Designing a minibinder against a thiamine-binding protein domain

The target is a thiamine-binding protein domain-containing protein from Bacillota.

Target sequence: MPVVEVKVLPIGTDEASISSYIRDCYAIADSAIGVNVTLTPTSTILEGSLANIFPVVEAMHRSPFYHGADRVVTTMTIDDRQDKPLDMVSLVTSVISDDALL

Starting binder: GLTIEVEESPDAIDIAGYDEDKGLEFAIEIELNDDDDDDDSATLTVTLSLPGKGEDAEEAQNEAMDIVRSVMENFEEIKEEMKARKKAARQ

The two are predicted to dock like this:
């Protein structure tokens, strides 16, 4: 099952607008059918089929434009490792165990 | 105009693009995990940078999302094609 990590950086907007964006994006993702959402300090992690994830990513990407950002940088990382657990604890544990190889 | 550069290797495809008229910059990286022949996973990274306001911003958003949609919808086929090319190159 795909895991998608999304980072959206709006440039030229204030802190109140960034906080509102984060809440809006989480609400969109949390309400989506077939998508599990985890927030990290730096990203939003989405788990589900790519067909279910794409509308969420599109909504997240478009949200900063409603808050007047000068420029938006979006990074999406898709990992299709199907033999690993997809929850946050398991992802962190996997990275720590292999940190000498990363 | 749109300028696209593509770099391919047995394990990776890197695409960099710039649309001067819309101010859209993008990078797409697809990388096979080839540490183990039984592990056929891949990592796709898409980076977009575009203006956040103005009439050009909406057109840039639409173009960026079309690119992302195309890559995401075809990711499995692209991965299988890369694996096939890698196997042929080893022979």
């Amino acid at each position: 099952m795909p895991v998608v990590e999304v980072k959206v950086l709006p440039i030229g907007t204030d802190e109140a607008s960034i906080s509102s964006y984060i809440r809006d994006c989480y609400a969109i993702a949390d309400s989506a059918i077939g998508v599990n959402v985890t927030l990290t300090p730096t990203s939003t992690i989405l788990e589900g089929s790519l067909a279910n994830i794409f509308p969420v990513v599109e909504a997240m990407h478009r949200s900063p434009f409603y808050h007047g950002a000068d420029r938006v940088v979006t990074t999406m990382t898709i990992d299709d490792r199907q033999d690993k657990p997809l929850d946050m604890v398991s992802l962190v544990t996997s990275v720590i165990s292999d940190d000498a190889l990363l | 105009g749109l300028t696209i550069e593509v770099e391919e290797s047995p394990d990776a495809i890197d695409i960099a693009g710039y649309d001067e008229d819309k101010g859209l910059e993008f990078a797409i990286e697809i990388e096979l995990n080839d540490d183990d022949d039984d592990d056929d996973s891949a990592t796709l990274t898409v980076t977009l940078s575009l203006p956040g306001k103005g009439e050009d911003a909406e057109e840039a958003q639409n173009e960026a999302m079309d690119i992302v949609r195309s890559v995401m919808e075809n990711f499995e086929e692209i991965k299988e094609e890369m694996k096939a090319r890698k196997k042929a190159a080893r022979q």

Every structure here, and every gain, loss or tie in binding, comes from computation rather than measurement.

The first variant tests p.Gln61Arg and p.Val68Leu in the binder, and the predicted effect on binding is neutral. The binder's Gln61, on its helix, hydrogen-bonds to target Arg62 and rests against target Phe65. Arginine keeps the Phe65 contact but replaces the hydrogen bond with neighboring positive charges. Leu68 covers target Phe54 and Met76 just as valine does. The starting binder remains the parent sequence.

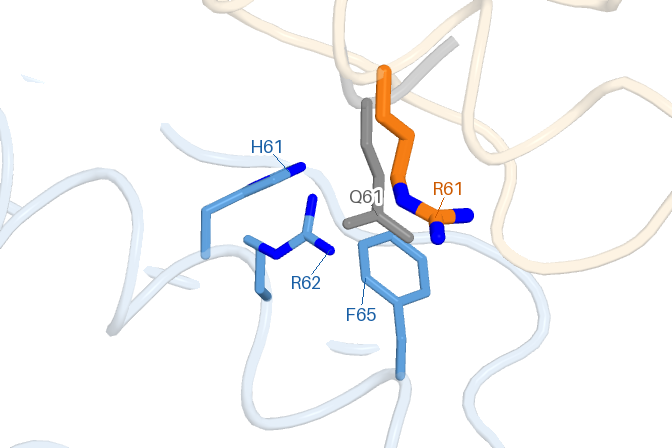
The p.Gln61Arg site near target His61, Arg62 and Phe65, with the old side chain gray, the new one orange and target residues blue. Dashes in these pictures mark polar contacts in a single prediction; the text counts only contacts that most of the models share.

With p.Gly52Lys, p.Met65Gly and p.Glu76Val, predicted binding suffers. Lys52, in a binder loop, keeps its backbone bond to target Asp70 and reaches target Phe65, while Val76 only grazes target Asp80. Glycine, however, removes the methionine side chain that lies across target Phe54, Glu58 and His61, and it tends to destabilize helices. That is a plausible cause, although all three mutations arrive together. The binder shifts, and its Lys53 loses a salt bridge to Asp70.

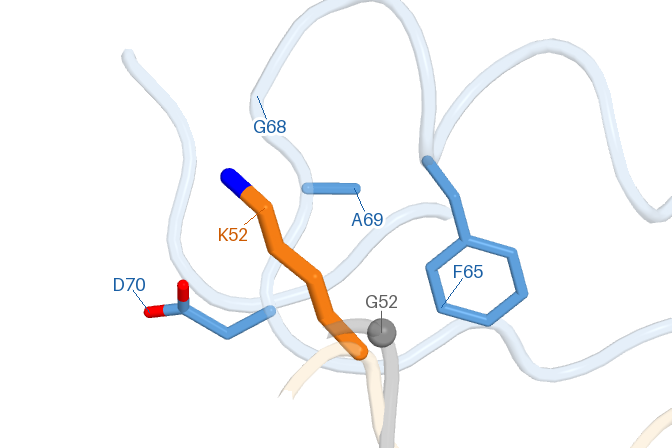
The p.Gly52Lys site near target Phe65 and Asp70, with the old binder laid onto the new pose.

Together, p.Asn62Asp, p.Arg69Lys and p.Lys79Glu presumably leave the binder on par with the parent sequence. Asp62 turns a hydrogen bond with target Arg62 into a salt bridge, while Glu79 swaps a salt bridge with target Asp80 for a like-charge pairing. Lys69 still leans on target Phe54. The pose moves, and the two charge effects may cancel.

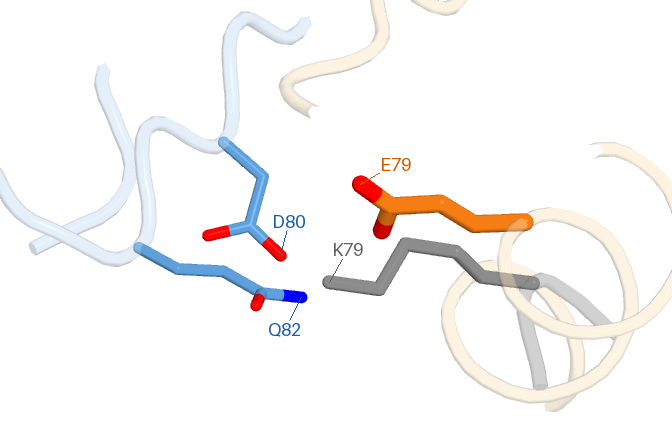
The p.Lys79Glu site beside target Asp80 and Gln82.

For binding, the combination of p.Ile4Tyr, p.Leu50Phe, p.Pro51Glu and p.Gln61Phe is predicted to be detrimental. Binder position 4 has no lasting contact either way. Phe50 adds target Phe65 to its contact with target His61, and Glu51 settles against target Arg71, but Phe61 leaves target Arg62 and Phe65 for target Glu58. Hydrogen bonds from the binder's backbone to target Asp70 and Arg71 also disappear, so two new rings may be too much for this corner.

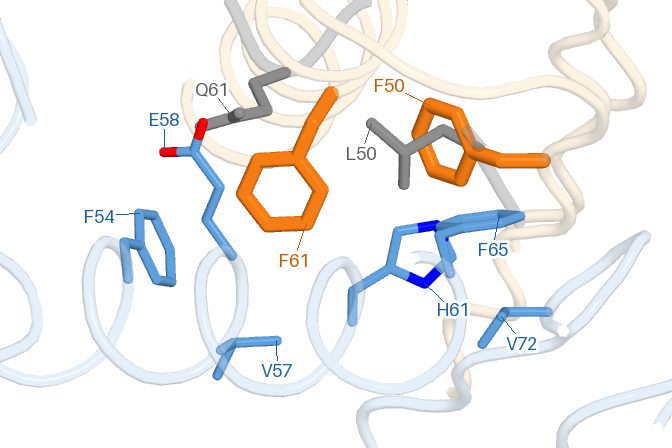
The p.Leu50Phe and p.Gln61Phe sites near target Glu58, His61 and Phe65, with the old binder laid onto the new pose.

The next variant carries p.Val46Pro, p.Ala57Glu and p.Glu76Arg, and the computed call is unfavorable. The binder's Val46 sits in its fourth strand, which pairs with a target strand, here through the backbone of target Met76. Proline lacks the amide hydrogen for such pairing and probably disrupts it. Glu57 loses alanine's contact with target Phe65, none of the new residues holds the target steadily, and the binder adopts a different pose.

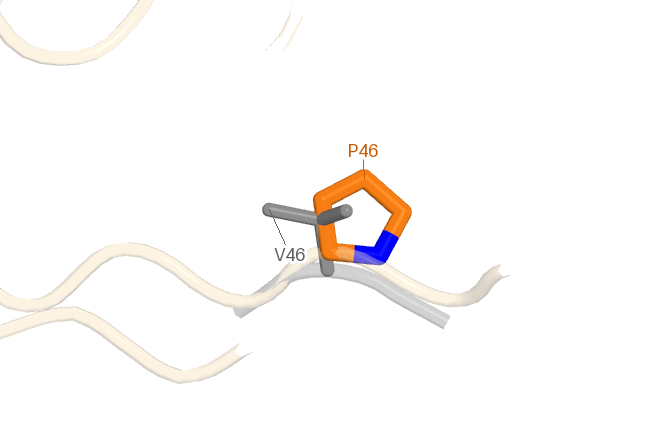
The p.Val46Pro site, with the old binder laid onto the new pose and no target residue near enough to draw.

With p.Ser41Asn, p.Ser49Asp, p.Gln61Leu and p.Lys86His, modelled binding improves. On the pairing strand, Asp49 upgrades serine's hydrogen bond with target Arg71 to a salt bridge and also touches target Val73. Leu61 gives up its hydrogen bond but stays against target Arg62 and Phe65, and the binder's Glu58 now forms a salt bridge with that arginine. Asn41 loosens the contact with target Arg81, and position 86 remains off the interface. Positions 49 and 61 look the likeliest contributors, and all four mutations enter the parent sequence.

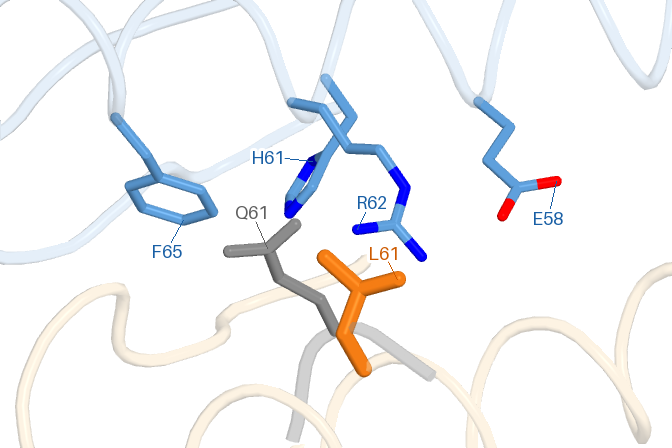
The p.Gln61Leu site among target Glu58, His61, Arg62 and Phe65.

The pair p.Glu25Leu and p.Glu76Asp presumably makes the binder inferior to the new parent sequence. Binder position 25 has no stable target contact before or after, and Asp76, like glutamate, puts a negative charge near target Asp80. Elsewhere, hydrogen bonds from the binder's backbone to target Arg71 are lost, but the mutated residues' own contacts don't explain the decline.

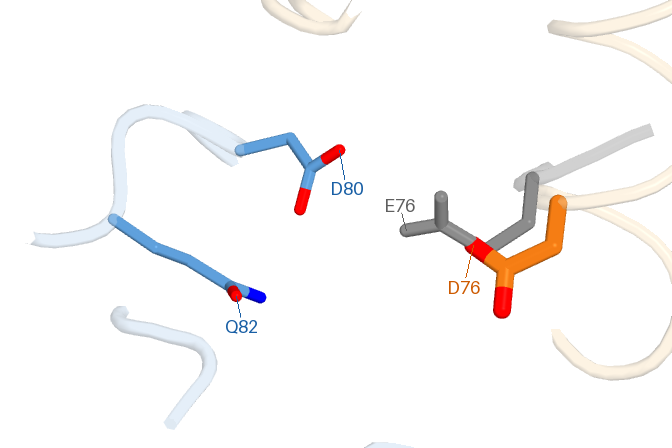
The p.Glu76Asp site beside target Asp80 and Gln82.

Combining p.Asn41Asp, p.Asp49Ser, p.Leu50His and p.Ser70Asp is expected to be detrimental to binding. Asp41 brings a negative charge close to target Asp79, and restoring serine at 49 nearly abandons target Arg71. His50 touches target Phe65 but loses both leucine's contact with target His61 and its backbone pairing with target Val72. Binder position 70 makes no steady contact. The likely problem is a weaker grip at both ends of the strand.

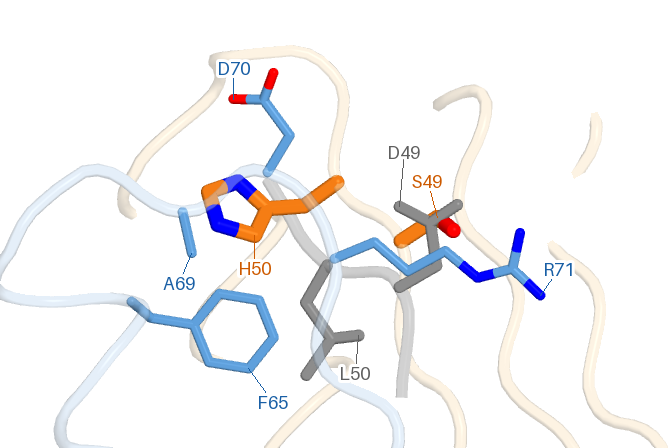
The p.Leu50His and p.Asp49Ser sites near target Phe65, Asp70 and Arg71, with the old binder laid onto the new pose.

For p.Pro51Ile with p.Glu76Asp, the predicted verdict is unfavorable. Ile51 lies against target Arg71 as proline does, and Asp76 no longer stays near target Asp80. The binder's backbone again loses hydrogen bonds to Arg71, and its Leu50 moves from target His61 to Phe65. Two declines now share p.Glu76Asp, perhaps because aspartate suits a helix less well than glutamate, though neither variant isolates it.

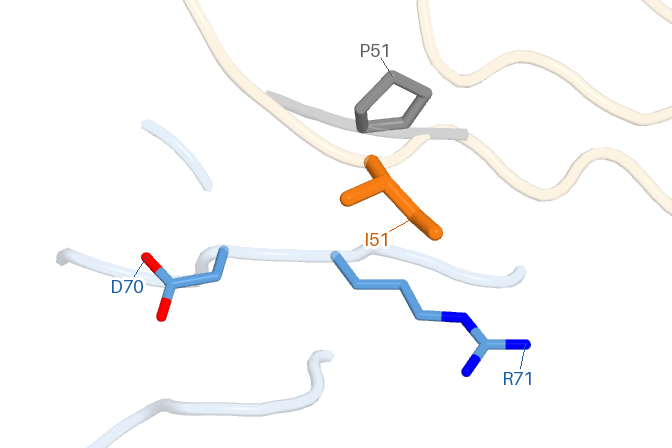
The p.Pro51Ile site beside target Asp70 and Arg71.

With p.Thr47His and p.Leu48Ser, computed binding is essentially unaffected. His47 makes firmer contact with target Val73 than threonine does. Ser48 hydrogen-bonds to target His61, and its backbone pairs with target Val72 instead of Thr74. The whole strand slips by two residues, bringing binder Leu44 opposite target Met76 and binder Ala42 opposite target Ile78. This alternative alignment apparently serves about as well, but it is not kept.

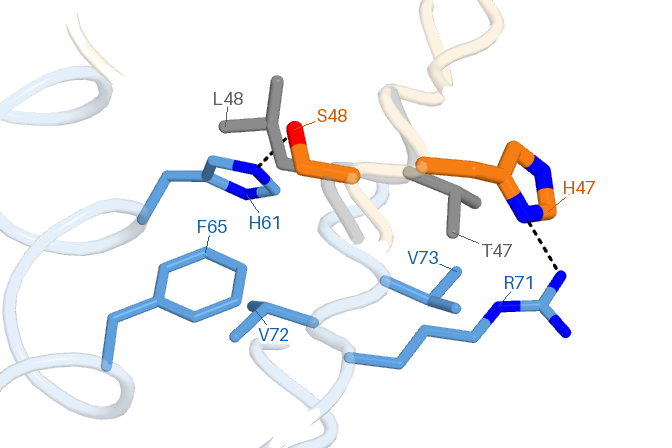
The p.Leu48Ser and p.Thr47His sites near target His61, Val72 and Val73, with the old binder laid onto the new pose.

The trio p.Leu48Ile, p.Leu50Gln and p.Glu73Leu presumably makes the binder superior to the parent sequence. Ile48 keeps its backbone pairing with target Thr74 and adds contact with target His61. Gln50 hydrogen-bonds to that histidine and lies against target Phe65 while staying paired with target Val72. On the helix, Leu73 reaches target Leu50 and Ala51, a nonpolar patch that glutamate leaves unused. These gains seem to outweigh lost hydrogen bonds to target Asp70 and Arg71, and all three mutations carry forward.

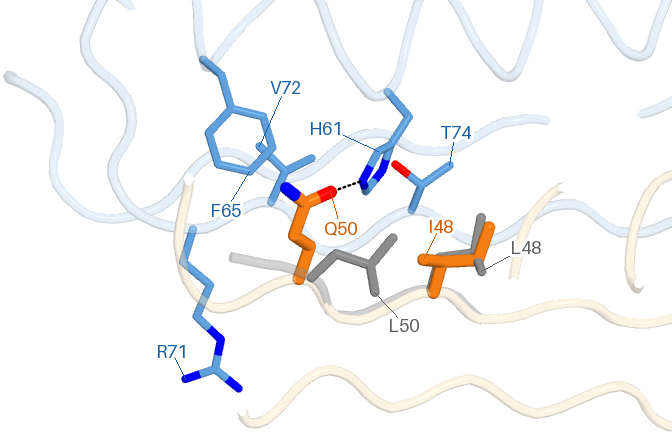
The p.Leu50Gln and p.Leu48Ile sites near target His61, Phe65, Val72 and Thr74.

For binding, p.Ile48Tyr, p.Glu58Arg and p.Leu73Met are together predicted to be neutral. Tyr48 stays paired with target Thr74, its ring trading target His61 for Thr74 and Met76. Arg58 forfeits glutamate's salt bridge with target Arg62, and Met73 covers target Leu50 and Ala51 as leucine does. Position 73 seems content with either nonpolar side chain, and the parent sequence stands.

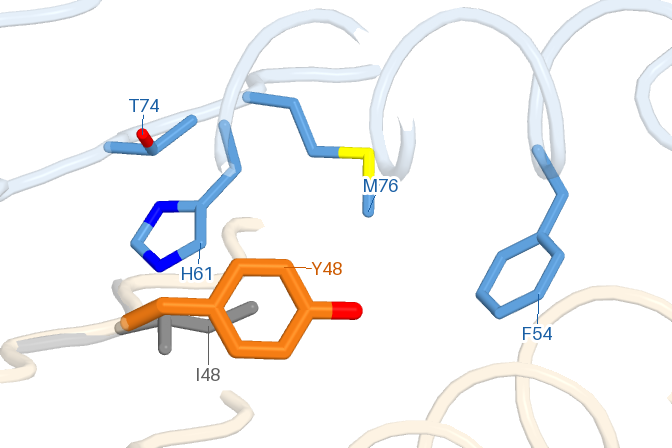
The p.Ile48Tyr site among target Phe54, His61, Thr74 and Met76.

Next come p.Asn41His and p.Asp49Asn, and the modelled call is neutral. Asn41, which in the current parent sequence touches target Asp80 and Arg81, gives way to a histidine touching only Arg81. Asn49 keeps the contact with target Val73 and holds target Arg71 by a hydrogen bond instead of a salt bridge. A polar partner for this arginine may be enough, even without a charge.

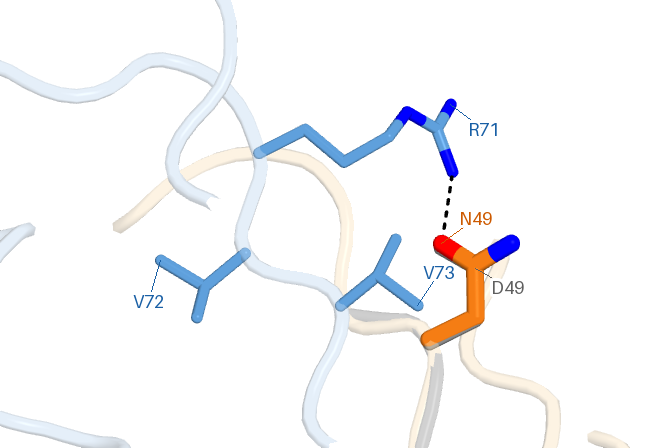
The p.Asp49Asn site beside target Arg71, Val72 and Val73.

With p.Thr43Ile, p.Thr47Ile, p.Met72Phe and p.Phe75Asn, predicted binding suffers. Both isoleucines only skim the target strand, like the threonines they replace. The larger changes are on the helix, where the binder's Met72 nestles among target Phe54, Met76 and Ile78. Phenylalanine keeps Ile78 but leaves the other two for target Leu50 and Asp80, while Asn75 loses the old ring's contact with Leu50. Poorer coverage of this nonpolar surface is the probable cost.

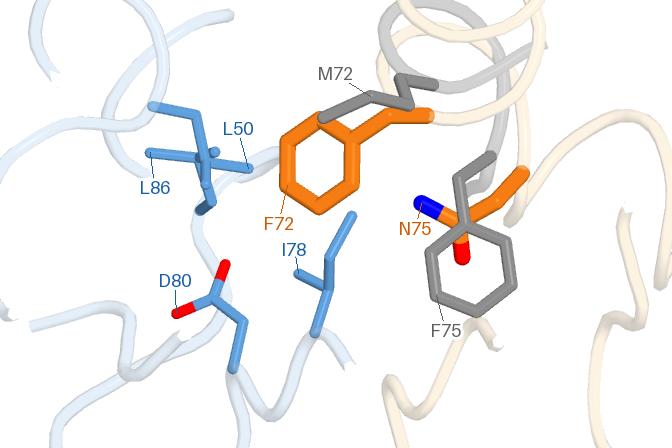
The p.Met72Phe and p.Phe75Asn sites near target Leu50, Ile78 and Asp80, with the old binder laid onto the new pose.

The mutations p.Asn41Glu and p.Leu61Ile presumably put the binder level with the parent sequence. Glu41 gains a salt bridge to target Arg81 but also sits near the negative target Asp79, which may offset it. Ile61 only brushes target His61 and Arg62, where leucine makes fuller contact. Neither mutation is retained.

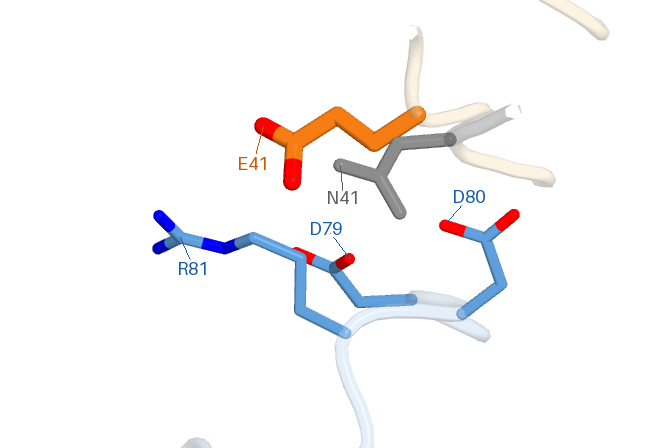
The p.Asn41Glu site beside target Asp79, Asp80 and Arg81.

The effect of p.Asp35Asn with p.Leu44Gln on binding is computed to be neutral. Asn35, in a binder loop, gives up a salt bridge to target Arg81. Gln44 preserves both leucine's backbone pairing and its side-chain contact with target Ile78. The loop's salt bridge appears dispensable, and position 44 seems to tolerate a polar residue that keeps the strand paired.

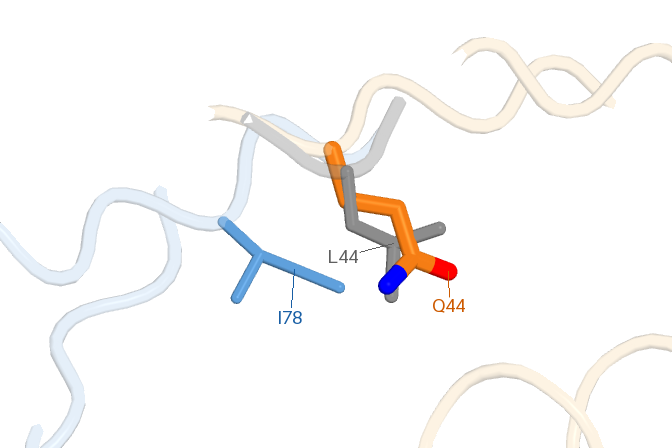
The p.Leu44Gln site beside target Ile78.

For p.Ala42Thr, p.Val46Leu and p.Pro51Leu, the predicted verdict is neutral. Each inherits its predecessor's role: Thr42 pairs with the backbone of target Asp80, Leu46 pairs with and rests on target Met76, and Leu51 lies against target Arg71. The strand appears to accept these larger side chains without profiting from them, so the parent sequence is unchanged.

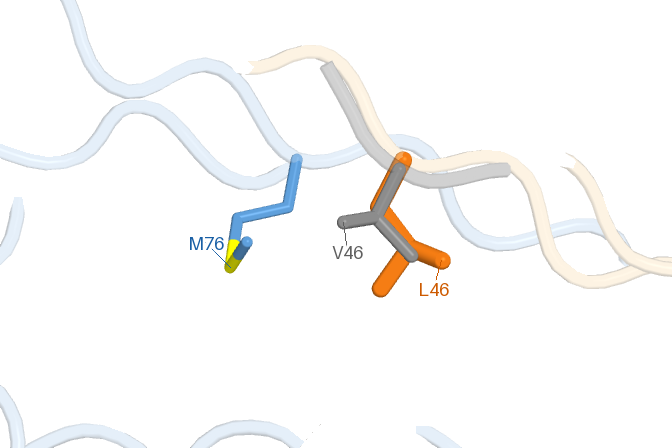
The p.Val46Leu site beside target Met76.

With p.Glu29Arg and p.Pro51Ile, modelled binding improves. Binder position 29, on the third strand, has no lasting target contact, and Ile51 takes over proline's place against target Arg71. The binder's Gly52 regains its backbone bond to target Asp70, and its Met72 reaches target Leu50, but neutral variants show these gains too, so the contacts don't fully explain the result. Since p.Pro51Ile also appears in an earlier decline, its value may depend on the surrounding sequence. Both mutations join the parent sequence.

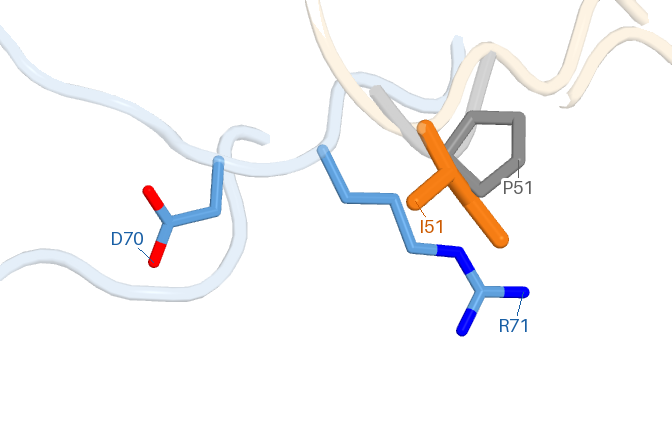
The p.Pro51Ile site next to target Asp70 and Arg71.

The set p.Asn33Arg, p.Ala42Pro, p.Glu58Asn and p.Lys79Arg presumably leaves the binder inferior to the parent sequence. Arg33 loses asparagine's contact with target Arg81, and Pro42 loses alanine's backbone bonds to target Asp80, as might be expected of proline in a paired strand. Asn58 and Arg79 give up salt bridges to target Arg62 and Asp80, respectively. The pose shifts, and binder Leu61 and Met65 leave target His61. With so much lost at once, no single mutation can be blamed.

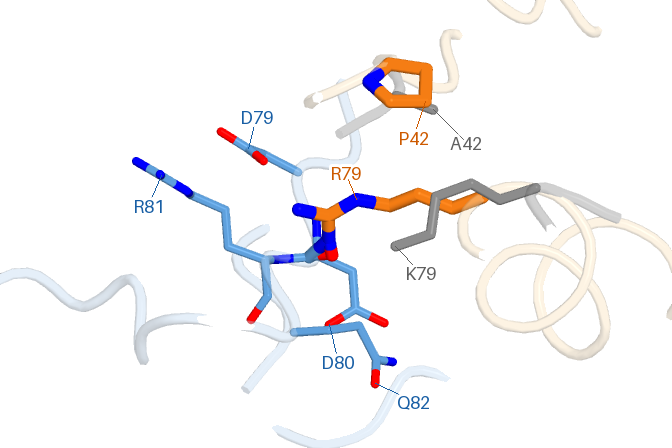
The p.Lys79Arg and p.Ala42Pro sites near target Asp79, Asp80, Arg81 and Gln82.

The best design therefore carries p.Glu29Arg, p.Ser41Asn, p.Leu48Ile, p.Ser49Asp, p.Leu50Gln, p.Pro51Ile, p.Gln61Leu, p.Glu73Leu and p.Lys86His. It is predicted to bind far better than the starting binder, and its interface is modelled with confidence.

Final binder: GLTIEVEESPDAIDIAGYDEDKGLEFAIRIELNDDDDDDDNATLTVTIDQIGKGEDAEEALNEAMDIVRSVMLNFEEIKEEMKARHKAARQ

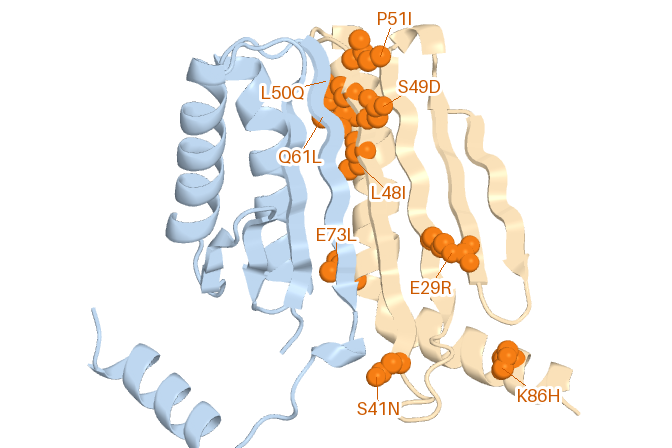
The final complex, with the target pale blue, the binder pale orange and side chains that differ from the start as orange spheres.

The predictions favor a binder that extends the target's sheet, with binder positions 42, 44, 46, 48, 50 and 52 pairing along target Asp80, Ile78, Met76, Thr74, Val72 and Asp70. Side chains on this strand can vary, but the preferred design offers Asp49 to target Arg71, with asparagine doing about as well, and Ile48 and Gln50 to target His61.

They also favor nonpolar side chains along the binder's helix. Met65, Val68, Met72, Leu73 and Phe75 cover the surface around target Leu50, Ala51, Phe54 and Ile78, while Leu61 meets target His61 and Arg62. Salt bridges from binder Glu58 and Lys79 to target Arg62 and Asp80 complete the interface, though each can be lost in a neutral variant.

The changes to avoid, all inferred from combined mutations, are proline at binder positions 42 or 46, small or polar replacements for Met65 and Phe75, and bulky rings at 50 and 61 together. Binder Glu76 also deserves caution: despite its like-charge neighbor on the target, every variant that replaces it is predicted to bind less well.